# Reading a nanobody interface on a MORN motif protein

The starting design is a 113-residue nanobody that sits against a largely aromatic strand surface and its neighboring loops. Its target is a MORN motif-containing protein from Leptolyngbyaceae, possibly just one domain of it. All structures and binding effects here come from computation, not from measurement.

Target sequence: MHFDRRFTKAAVLALASAATLYALPSMAQDKGNLPSCNRRNSGRWICVYGVKGAPDGGPYKSFEGNISNGIPNGSGVLVFTNDDRYEGTVRNGVPQGRGMFVFANGDRYEGTVKKGKPDGYGTFSFDDGSRYQGALLAGQPHGYGTFRFQDKTVYQGLFYLGQAKGQGTYKTTEVVCSGRFFSSELSGRGNCRFEDGTRYTGEFRAGIPGGRGVMRYPNGGRFAGEFRDGQPYVPGKK

Starting nanobody: DVQLQASGGGSVQAGGSLRLSCVASQNISRFFILGWYRQVPGSQRERVALIFLAKASYAGSVEGRFTISRDNAKNSIYLQMNNLKPEDSAVYYCRALNAENYWGQGTQVTVSS

Predicted complex (target, then binder):
């Protein structure tokens, strides 16, 4: 089967517009880039992909594991040309099923994988110590999830295509805000509760009171107006 | 397809300041991670600063000296580097992550003692 150059080019451009890819099956299996594979006594294979046939940084440097019809298929370890690593299930040369990525920059992913990308449910652990756990689509948060920051601040709620968008809760050491979030800048609207019993209703900025709102204090006092950085803002007064 | 163009590197004496800029070809509000990394030849690329969901975090070696920021209207990410030290000399790369992991081409920072 040969792709028409016109059809293949259009299809690849359409697919590639959404992704920087670990592997597309067709990109990994150029005949000039076929691996040299050797079978061990254990029944596992070790494949090393040709250096000369990978001028554009083809997806794989090596594979160790199961093969079928000369192609990685089953369980194994893929090392990518960018030094990313994948350990887990591989189907027709592509990470698929359950597995773990260790990215060259120090990030990790563990969970379900589809078409070479984090997809379904899993955990990203970032090199700064923060982590995301939850639903994923095509490599990014999508659906319900929890993002834990290095300082133990937590966002828990809906994501839409990588953005904190929808119903959610943002918890710091001082305040908990719940409501509707509009974007990854954590703008939103809803209610906040402070550790001292102070309550806020209104707009969020960076996950805390910011914009227009009303703050009600435990002593019965209140402030209605503009907020910045979680505090009432009164022009000309600091 | 997203292109990141980093600039603002250069040579400076220890104790000096530089401000790096990274301009994206697309709206940066759609990325859930934005950041800066650095690399010395022969070493692994290391994290300098990240923004996750409007919250910044820093490597311990730069905390208090460096500030990451963003300007969504200009599709730009910045790194303000103050009180620079010779060990801050490196190629600095900006990063943006959504479905894909995008890197800038890098900008050299050289700090003389």
């Amino acid at each position: 089967m040969h792709f028409d150059r016109r059809f293949t080019k259009a299809a690849v451009l359409a697919l590639a517009s959404a992704a920087t890819l670990y592997a597309l099956p067709s990109m990994a299996q150029d005949k000039g880039n076929l691996p040299s594979c050797n079978r061990r006594n254990s029944g596992r294979w070790i494949c090393v992909y040709g250096v000369k046939g990978a001028p554009d940084g083809g997806p794989y440097k090596s594979f160790e594991g199961n093969i079928s019809n000369g192609i990685p298929n089953g369980s194994g370890v893929l090392v990518f040309t960018n030094d990313d690593r994948y350990e887990g299930t591989v189907r027709n040369g592509v990470p698929q099923g359950r597995g773990m990525f260790v990215f060259a920059n120090g990030d990790r992913y563990e969970g379900t994988v589809k078409k070479g990308k984090p997809d379904g449910y899993g955990t990203f652990s970032f090199d700064d110590g923060s982590r995301y756990q939850g639903a994923l689509l095509a490599g990014q948060p999508h659906g319900y999830g929890t993002f834990r920051f290095q300082d133990k601040t937590v966002y828990q709620g809906l994501f839409y295509l990588g953005q904190a968008k929808g119903q959610g809760t943002y918890k710091t050491t001082e305040v908990v805000c719940s409501g509707r979030f509009f974007s990854s800048e954590l703008s939103g609207r809803g209610n906040c509760r402070f550790e001292d019993g102070t309550r806020y209703t209104g707009e969020f900025r960076a996950g805390i009171p910011g914009g227009r709102g009303v703050m009600r204090y435990p002593n019965g006092g209140r402030f209605a107006g503009e907020f910045r950085d979680g505090q009432p803002y009164v022009p000309g007064k600091k | 397809d997203v292109q990141l163009q980093a600039s603002g590197g250069g040579s400076v004496q220890a104790g000096g300041s530089l401000r790096l800029s990274c301009v994206a070809s697309q709206n940066i509000s759609r990325f859930f991670i934005l950041g800066w990394y650095r690399q010395v030849p022969g070493s692994q690329r290391e994290r300098v600063a990240l923004i996750f969901l409007a919250k910044a975090s820093y490597a311990g070696s730069v905390e208090g000296r460096f500030t990451i920021s963003r300007d969504n209207a200009k599709n730009s990410i910045y790194l303000q580097m103050n009180n620079l030290k010779p060990e801050d000399s490196a190629v600095y790369y900006c990063r943006a992550l959504n479905a894909e992991n995008y890197w800038g081409q890098g900008t050299q920072v050289t700090v003389s003692s």

Residues are numbered sequentially along each chain, not by an antibody scheme. The binder's CDR1 and CDR2 loops place F32, I33, F52 and L53 against a patch that includes the target's F126, F147 and F149. Around it, the binder's R47, K55, R70 and R95 form salt bridges with the target's D127, D151, E185 and D107, respectively.

Each candidate alters the running best, which at first is the starting design.

## CDR2 and the surrounding contacts

What follows from changing A to N at position 54? This CDR2 alanine lies against the target's E185 and A206, and its backbone hydrogen-bonds to the backbone of target S184.

The candidate is predicted to bind worse, and the change is dropped. Its placement is uncertain, so new contacts cannot be read. Asparagine may be too large for a spot where the two backbones come so close.

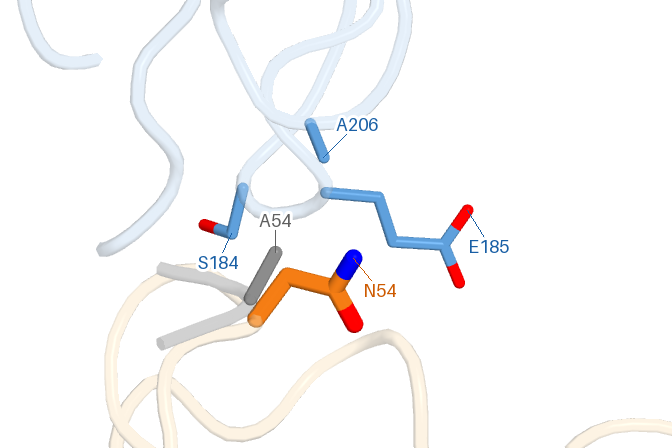
A to N at position 54 near S184, E185 and A206, with the old side chain gray, the new one orange and target residues blue. The close-ups each come from a single predicted structure, whose polar contacts are dashed; the discussion ignores those that don't recur across predictions.

How does the binder fare with K to I at position 55 and L to D at position 97? K55 in CDR2 rests on the target's F149 and T153 and forms a salt bridge with D151. L97 in CDR3 has no consistent partner.

The pair scores below the running best and yields no reliable model of the complex. Isoleucine cannot pair with an aspartate, which is a plausible cost, but the change at 97 could also contribute.

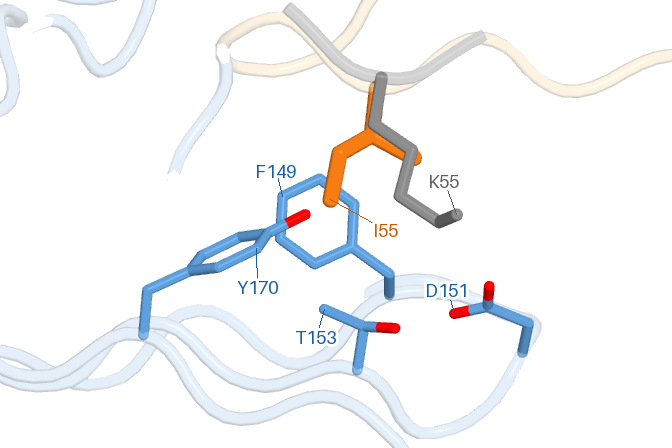
K to I at position 55, overlaid on the earlier pose near target F149, D151, T153 and Y170.

What about F to L at position 31 together with K to N at position 55? F31 in CDR1 only grazes the target's S184, while K55 holds the bridge to D151.

This is a poorer predicted binder, with no dependable placement. Asparagine is polar but lacks lysine's reach and charge. That may matter, though its effect cannot be separated from that of L31.

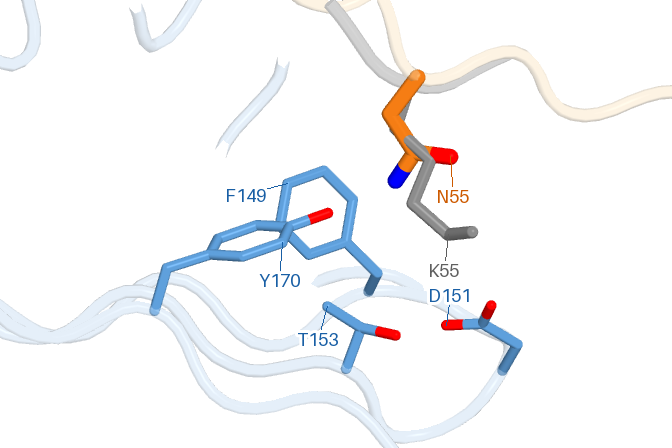
K to N at position 55, overlaid on the earlier pose near target F149, D151, T153 and Y170.

Suppose F becomes N at position 52 and L becomes I at position 97: what happens? The CDR2 ring of F52 contacts the target's F126, D128, S130, F147 and F149, whereas L97 has no steady contact.

The candidate is predicted to bind worse, and its orientation is unresolved. Replacing a ring among aromatic neighbors with a small amide seems the likelier cause, although the two changes are tested only together.

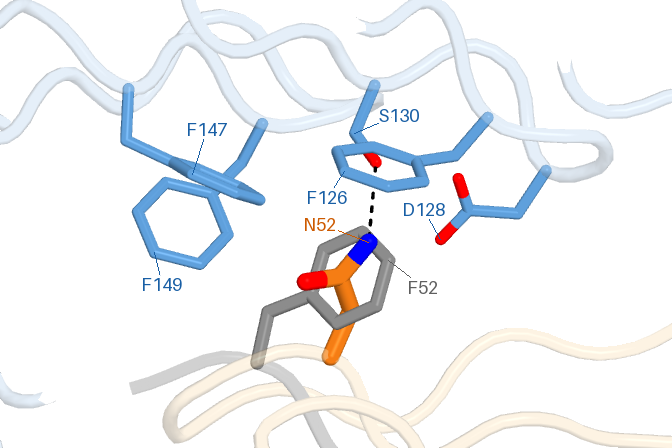
F to N at position 52 near target F126, D128, S130, F147 and F149.

What is the effect of R to Q at position 95? This CDR3 arginine forms a salt bridge with the target's D107.

The change is predicted to destabilize the complex. No trustworthy structure emerges, but glutamine is neutral, so losing the charge pair is a reasonable explanation.

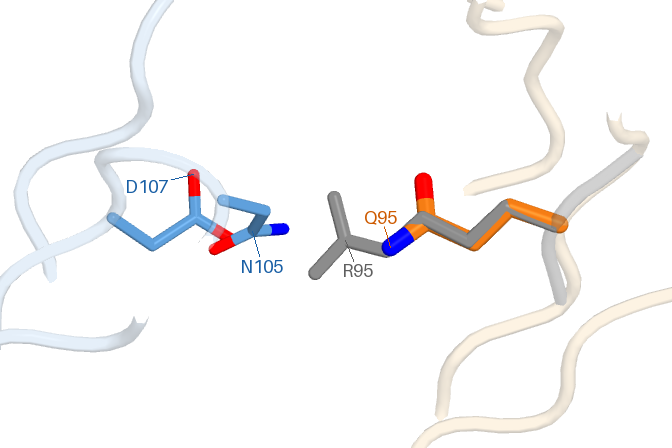
R to Q at position 95, overlaid on the earlier pose near target N105 and D107.

How do S to Y at position 29 and K to S at position 55 compare with the running best? S29 in CDR1 brushes the target's Q163, S184 and E185. K55 spans F149 and T153 to meet D151.

Together they score below it, leaving the binding geometry uncertain. Isoleucine, asparagine and serine at 55 all remove the positive charge, and all appear in poorer candidates. This suggests that lysine is useful, though each replacement comes with a second change.

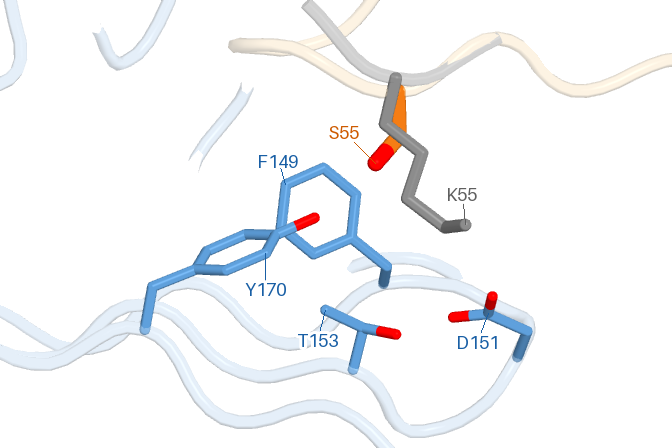
K to S at position 55, overlaid on the earlier pose near target F149, D151, T153 and Y170.

Where does N to R at position 101 leave the design? This CDR3 asparagine makes only slight contact with the target's N105.

It is predicted to bind worse and cannot be placed with confidence. The old contacts do not explain why.

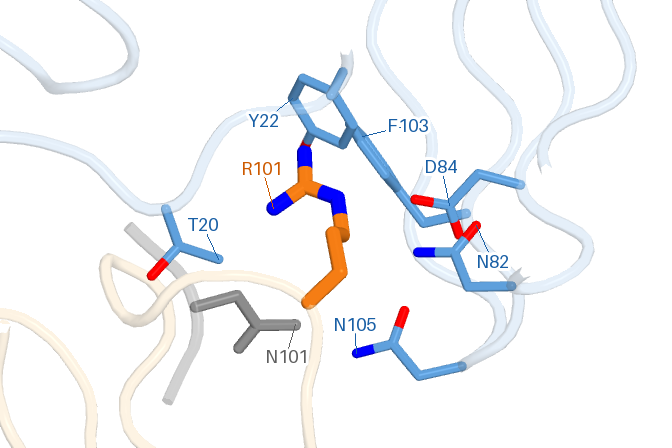
N to R at position 101, overlaid on the earlier pose near target residues including D84, F103 and N105.

## The hollow beside the target's L186

What comes of L to Y at position 53 with A to K at position 54? L53 in CDR2 nestles among the target's F147, F149, F159, S184 and L186. A54 lies by E185 and A206 and bonds to the S184 backbone.

The result is a poorer predicted binder without a well-defined arrangement. Both side chains grow, so crowding is plausible. This would agree with the asparagine result at 54, but neither change can be singled out.

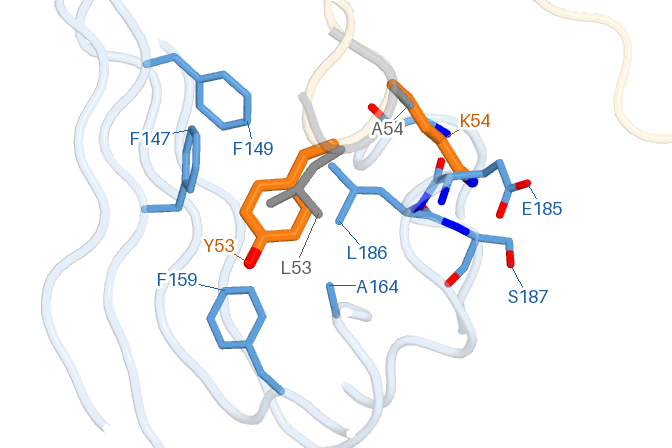
L to Y at position 53 and A to K at position 54, overlaid on the earlier pose near target residues including F147, F149, E185 and L186.

And L to I at position 53 alone? The leucine touches the target's F147, F149, F159, S184 and L186.

Isoleucine scores below the running best, and its contacts are uncertain. It has the same size and nonpolar character but branches closer to the backbone, so shape probably matters here.

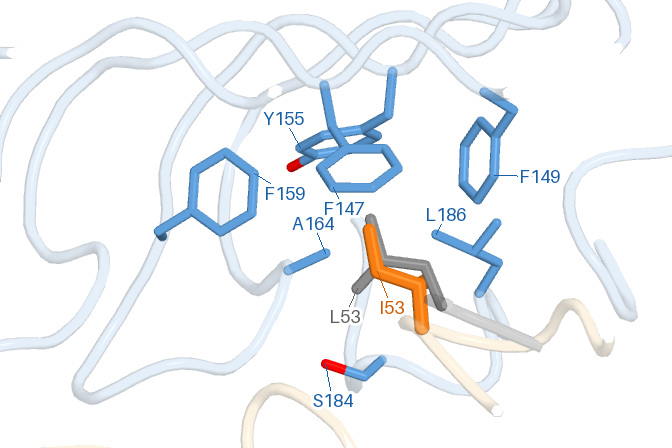
L to I at position 53 near target residues including F147, F149, F159 and L186.

What does L to D at position 53 do to that same, mostly hydrophobic contact?

It is predicted to destabilize the complex, again without a reliable structure. Burying a carboxylate among nonpolar groups is usually costly. Taken together, the variants suggest that this hollow prefers both leucine's shape and its chemistry.

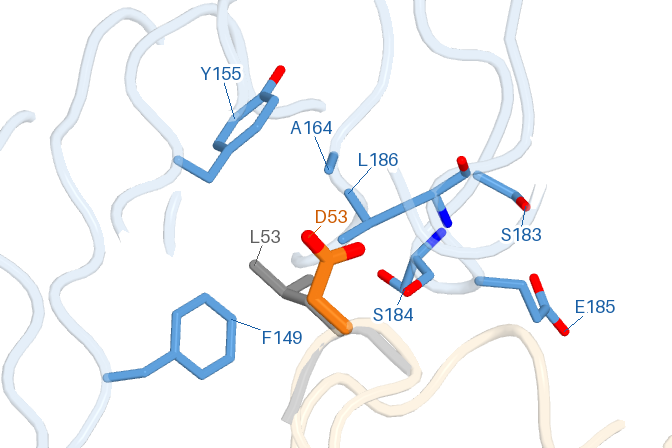
L to D at position 53, overlaid on the earlier pose near target residues including F149, Y155, S184 and L186.

## CDR3, CDR1 and the aromatic patch

How does N to G at position 98 turn out? This CDR3 asparagine skims the target's G139 and Q140.

The candidate is predicted to bind better and becomes the running best. Glycine keeps the same faint contacts, the binder shifts its position, and the backbone of binder A99 loses its hydrogen bond to target Q140. The contacts do not account for the gain, although glycine may let the loop adopt a more comfortable shape.

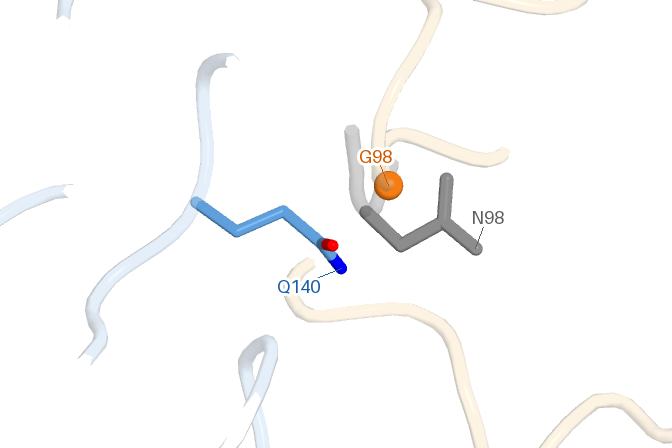
N to G at position 98 near target Q140.

With G98 in place, what does F to Y at position 52 bring? The phenylalanine now contacts the target's F126, D128, F147 and F149.

Tyrosine scores below the running best. It stays against F147 and F149 but loses F126 and D128. The added hydroxyl may keep the ring from seating fully. Along with the earlier asparagine candidate, this points to a preference for a wholly nonpolar ring.

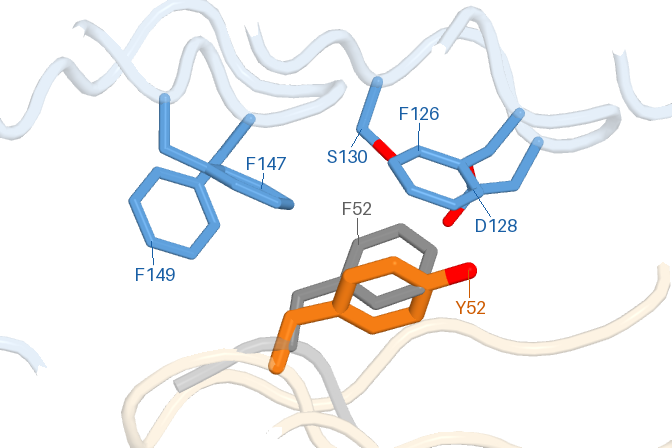
F to Y at position 52 near target F126, D128, S130, F147 and F149.

What is the outcome of E to P at position 100? In the running best, this CDR3 glutamate forms a salt bridge with the target's K117.

The candidate is predicted to bind far worse, and no convincing complex is modelled. Proline removes the negative charge and restricts the backbone, and either could be responsible.

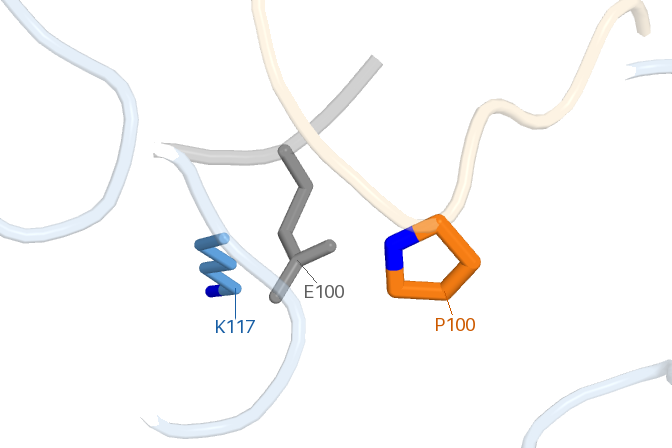
E to P at position 100, overlaid on the earlier pose near target K117.

How about R to D at position 30? This CDR1 arginine lightly touches the target's Q140, L161 and Q163.

The charge reversal gives a poorer predicted binder. Aspartate still grazes Q140 and Q163 but no longer reaches L161, and the binder moves. Such faint contacts explain little, though an extra negative charge may suit this acid-rimmed site poorly.

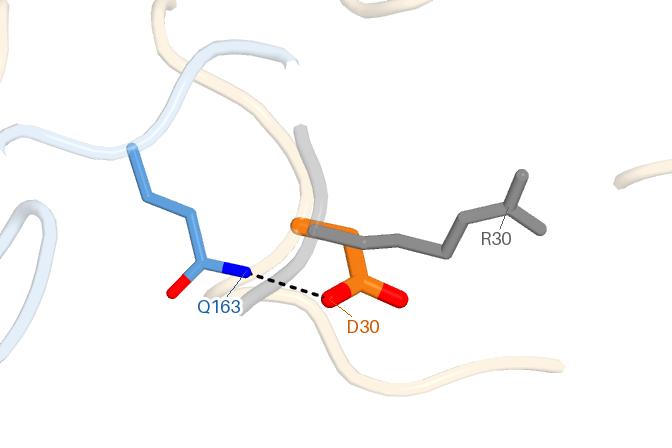
R to D at position 30 near target Q163.

What results from I to V at position 33 combined with E to D at position 100? I33 in CDR1 leans on the target's F126, and E100 pairs with K117.

This candidate scores above the running best, and both changes are carried forward. V33 still meets F126, and D100 keeps the salt bridge. Shorter side chains may make these contacts with less strain, but the contacts reveal no clear cause, and neither change can take the credit alone.

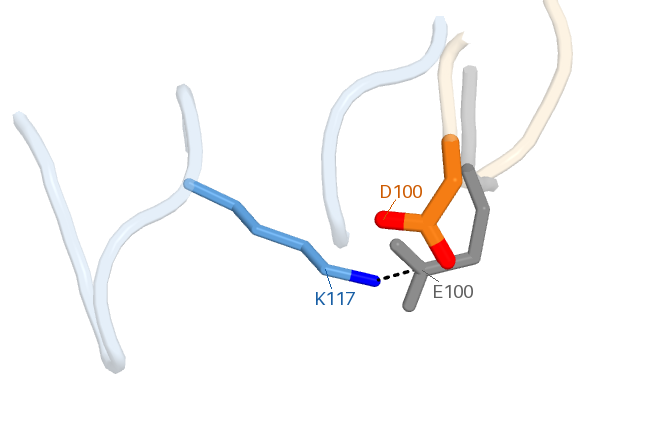
E to D at position 100 near target K117.

How does the complex respond to F to L at position 32? This CDR1 ring sits against the target's F126, P141, F147 and G162.

The change is predicted to destabilize it greatly and is dropped. Leucine retains P141 and F147 but loses F126 and G162. It is probably too small to cover this broad surface, despite being hydrophobic.

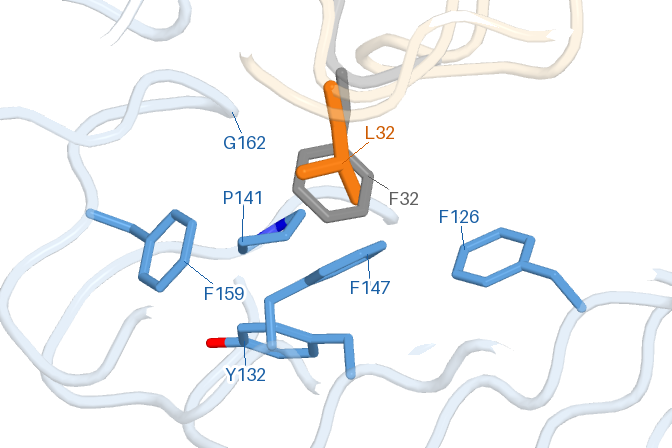
F to L at position 32 near target F126, Y132, P141, F147, F159 and G162.

What happens with F to W at position 32, where phenylalanine touches those same target residues, F126, P141, F147 and G162?

The candidate is predicted to bind far better and becomes the running best. Tryptophan keeps those partners and adds the target's F124, Y132 and Q140. Elsewhere, the backbone of binder S29 gains a hydrogen bond to target Q163, and A99 regains its bond to target Q140. The order of leucine, phenylalanine and tryptophan suggests that a broader ring system fills this site more completely.

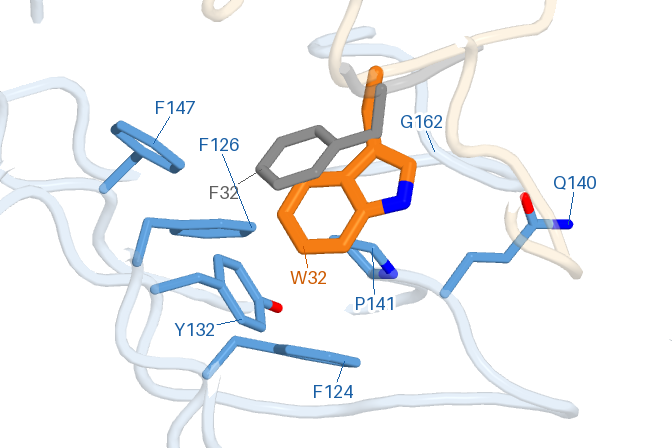
F to W at position 32 near target F124, F126, Y132, Q140, P141, F147 and G162.

## The interface as a whole

The overall best design carries F to W at position 32, I to V at 33, N to G at 98 and E to D at 100. It is predicted to bind far better than the start, and its interface is modelled with confidence.

Final nanobody: DVQLQASGGGSVQAGGSLRLSCVASQNISRFWVLGWYRQVPGSQRERVALIFLAKASYAGSVEGRFTISRDNAKNSIYLQMNNLKPEDSAVYYCRALGADNYWGQGTQVTVSS

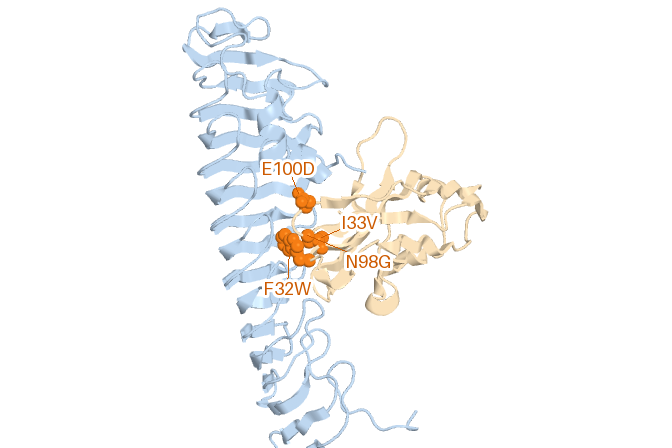
The whole final complex, with the target pale blue, the binder pale orange and side chains that differ from the start as orange spheres.

The predictions favor a closely fitted hydrophobic center. Binder position 32 does best with tryptophan, which covers the target's surface around F124, F126, Y132 and P141. Phenylalanine suits 52, against target F126, F147 and F149, and leucine suits 53, beside target L186. Position 54 appears to need a small residue where its backbone meets target S184. Valine serves at 33, and glycine is preferred to asparagine at 98.

At the rim, the models favor complementary charges: an acid at binder position 100 for target K117, arginine at 95 for D107, and probably lysine at 55 for D151. The binder's R47 and R70 also keep their bridges to target D127 and E185, although neither is varied.

The predictions argue against a smaller side chain at 32, polar groups at 52 or 53, early branching at 53, bulk at 54, proline at 100 and the removal of paired charges. Even lightly engaged positions call for care, since aspartate at 30 and arginine at 101 each give a poorer predicted binder.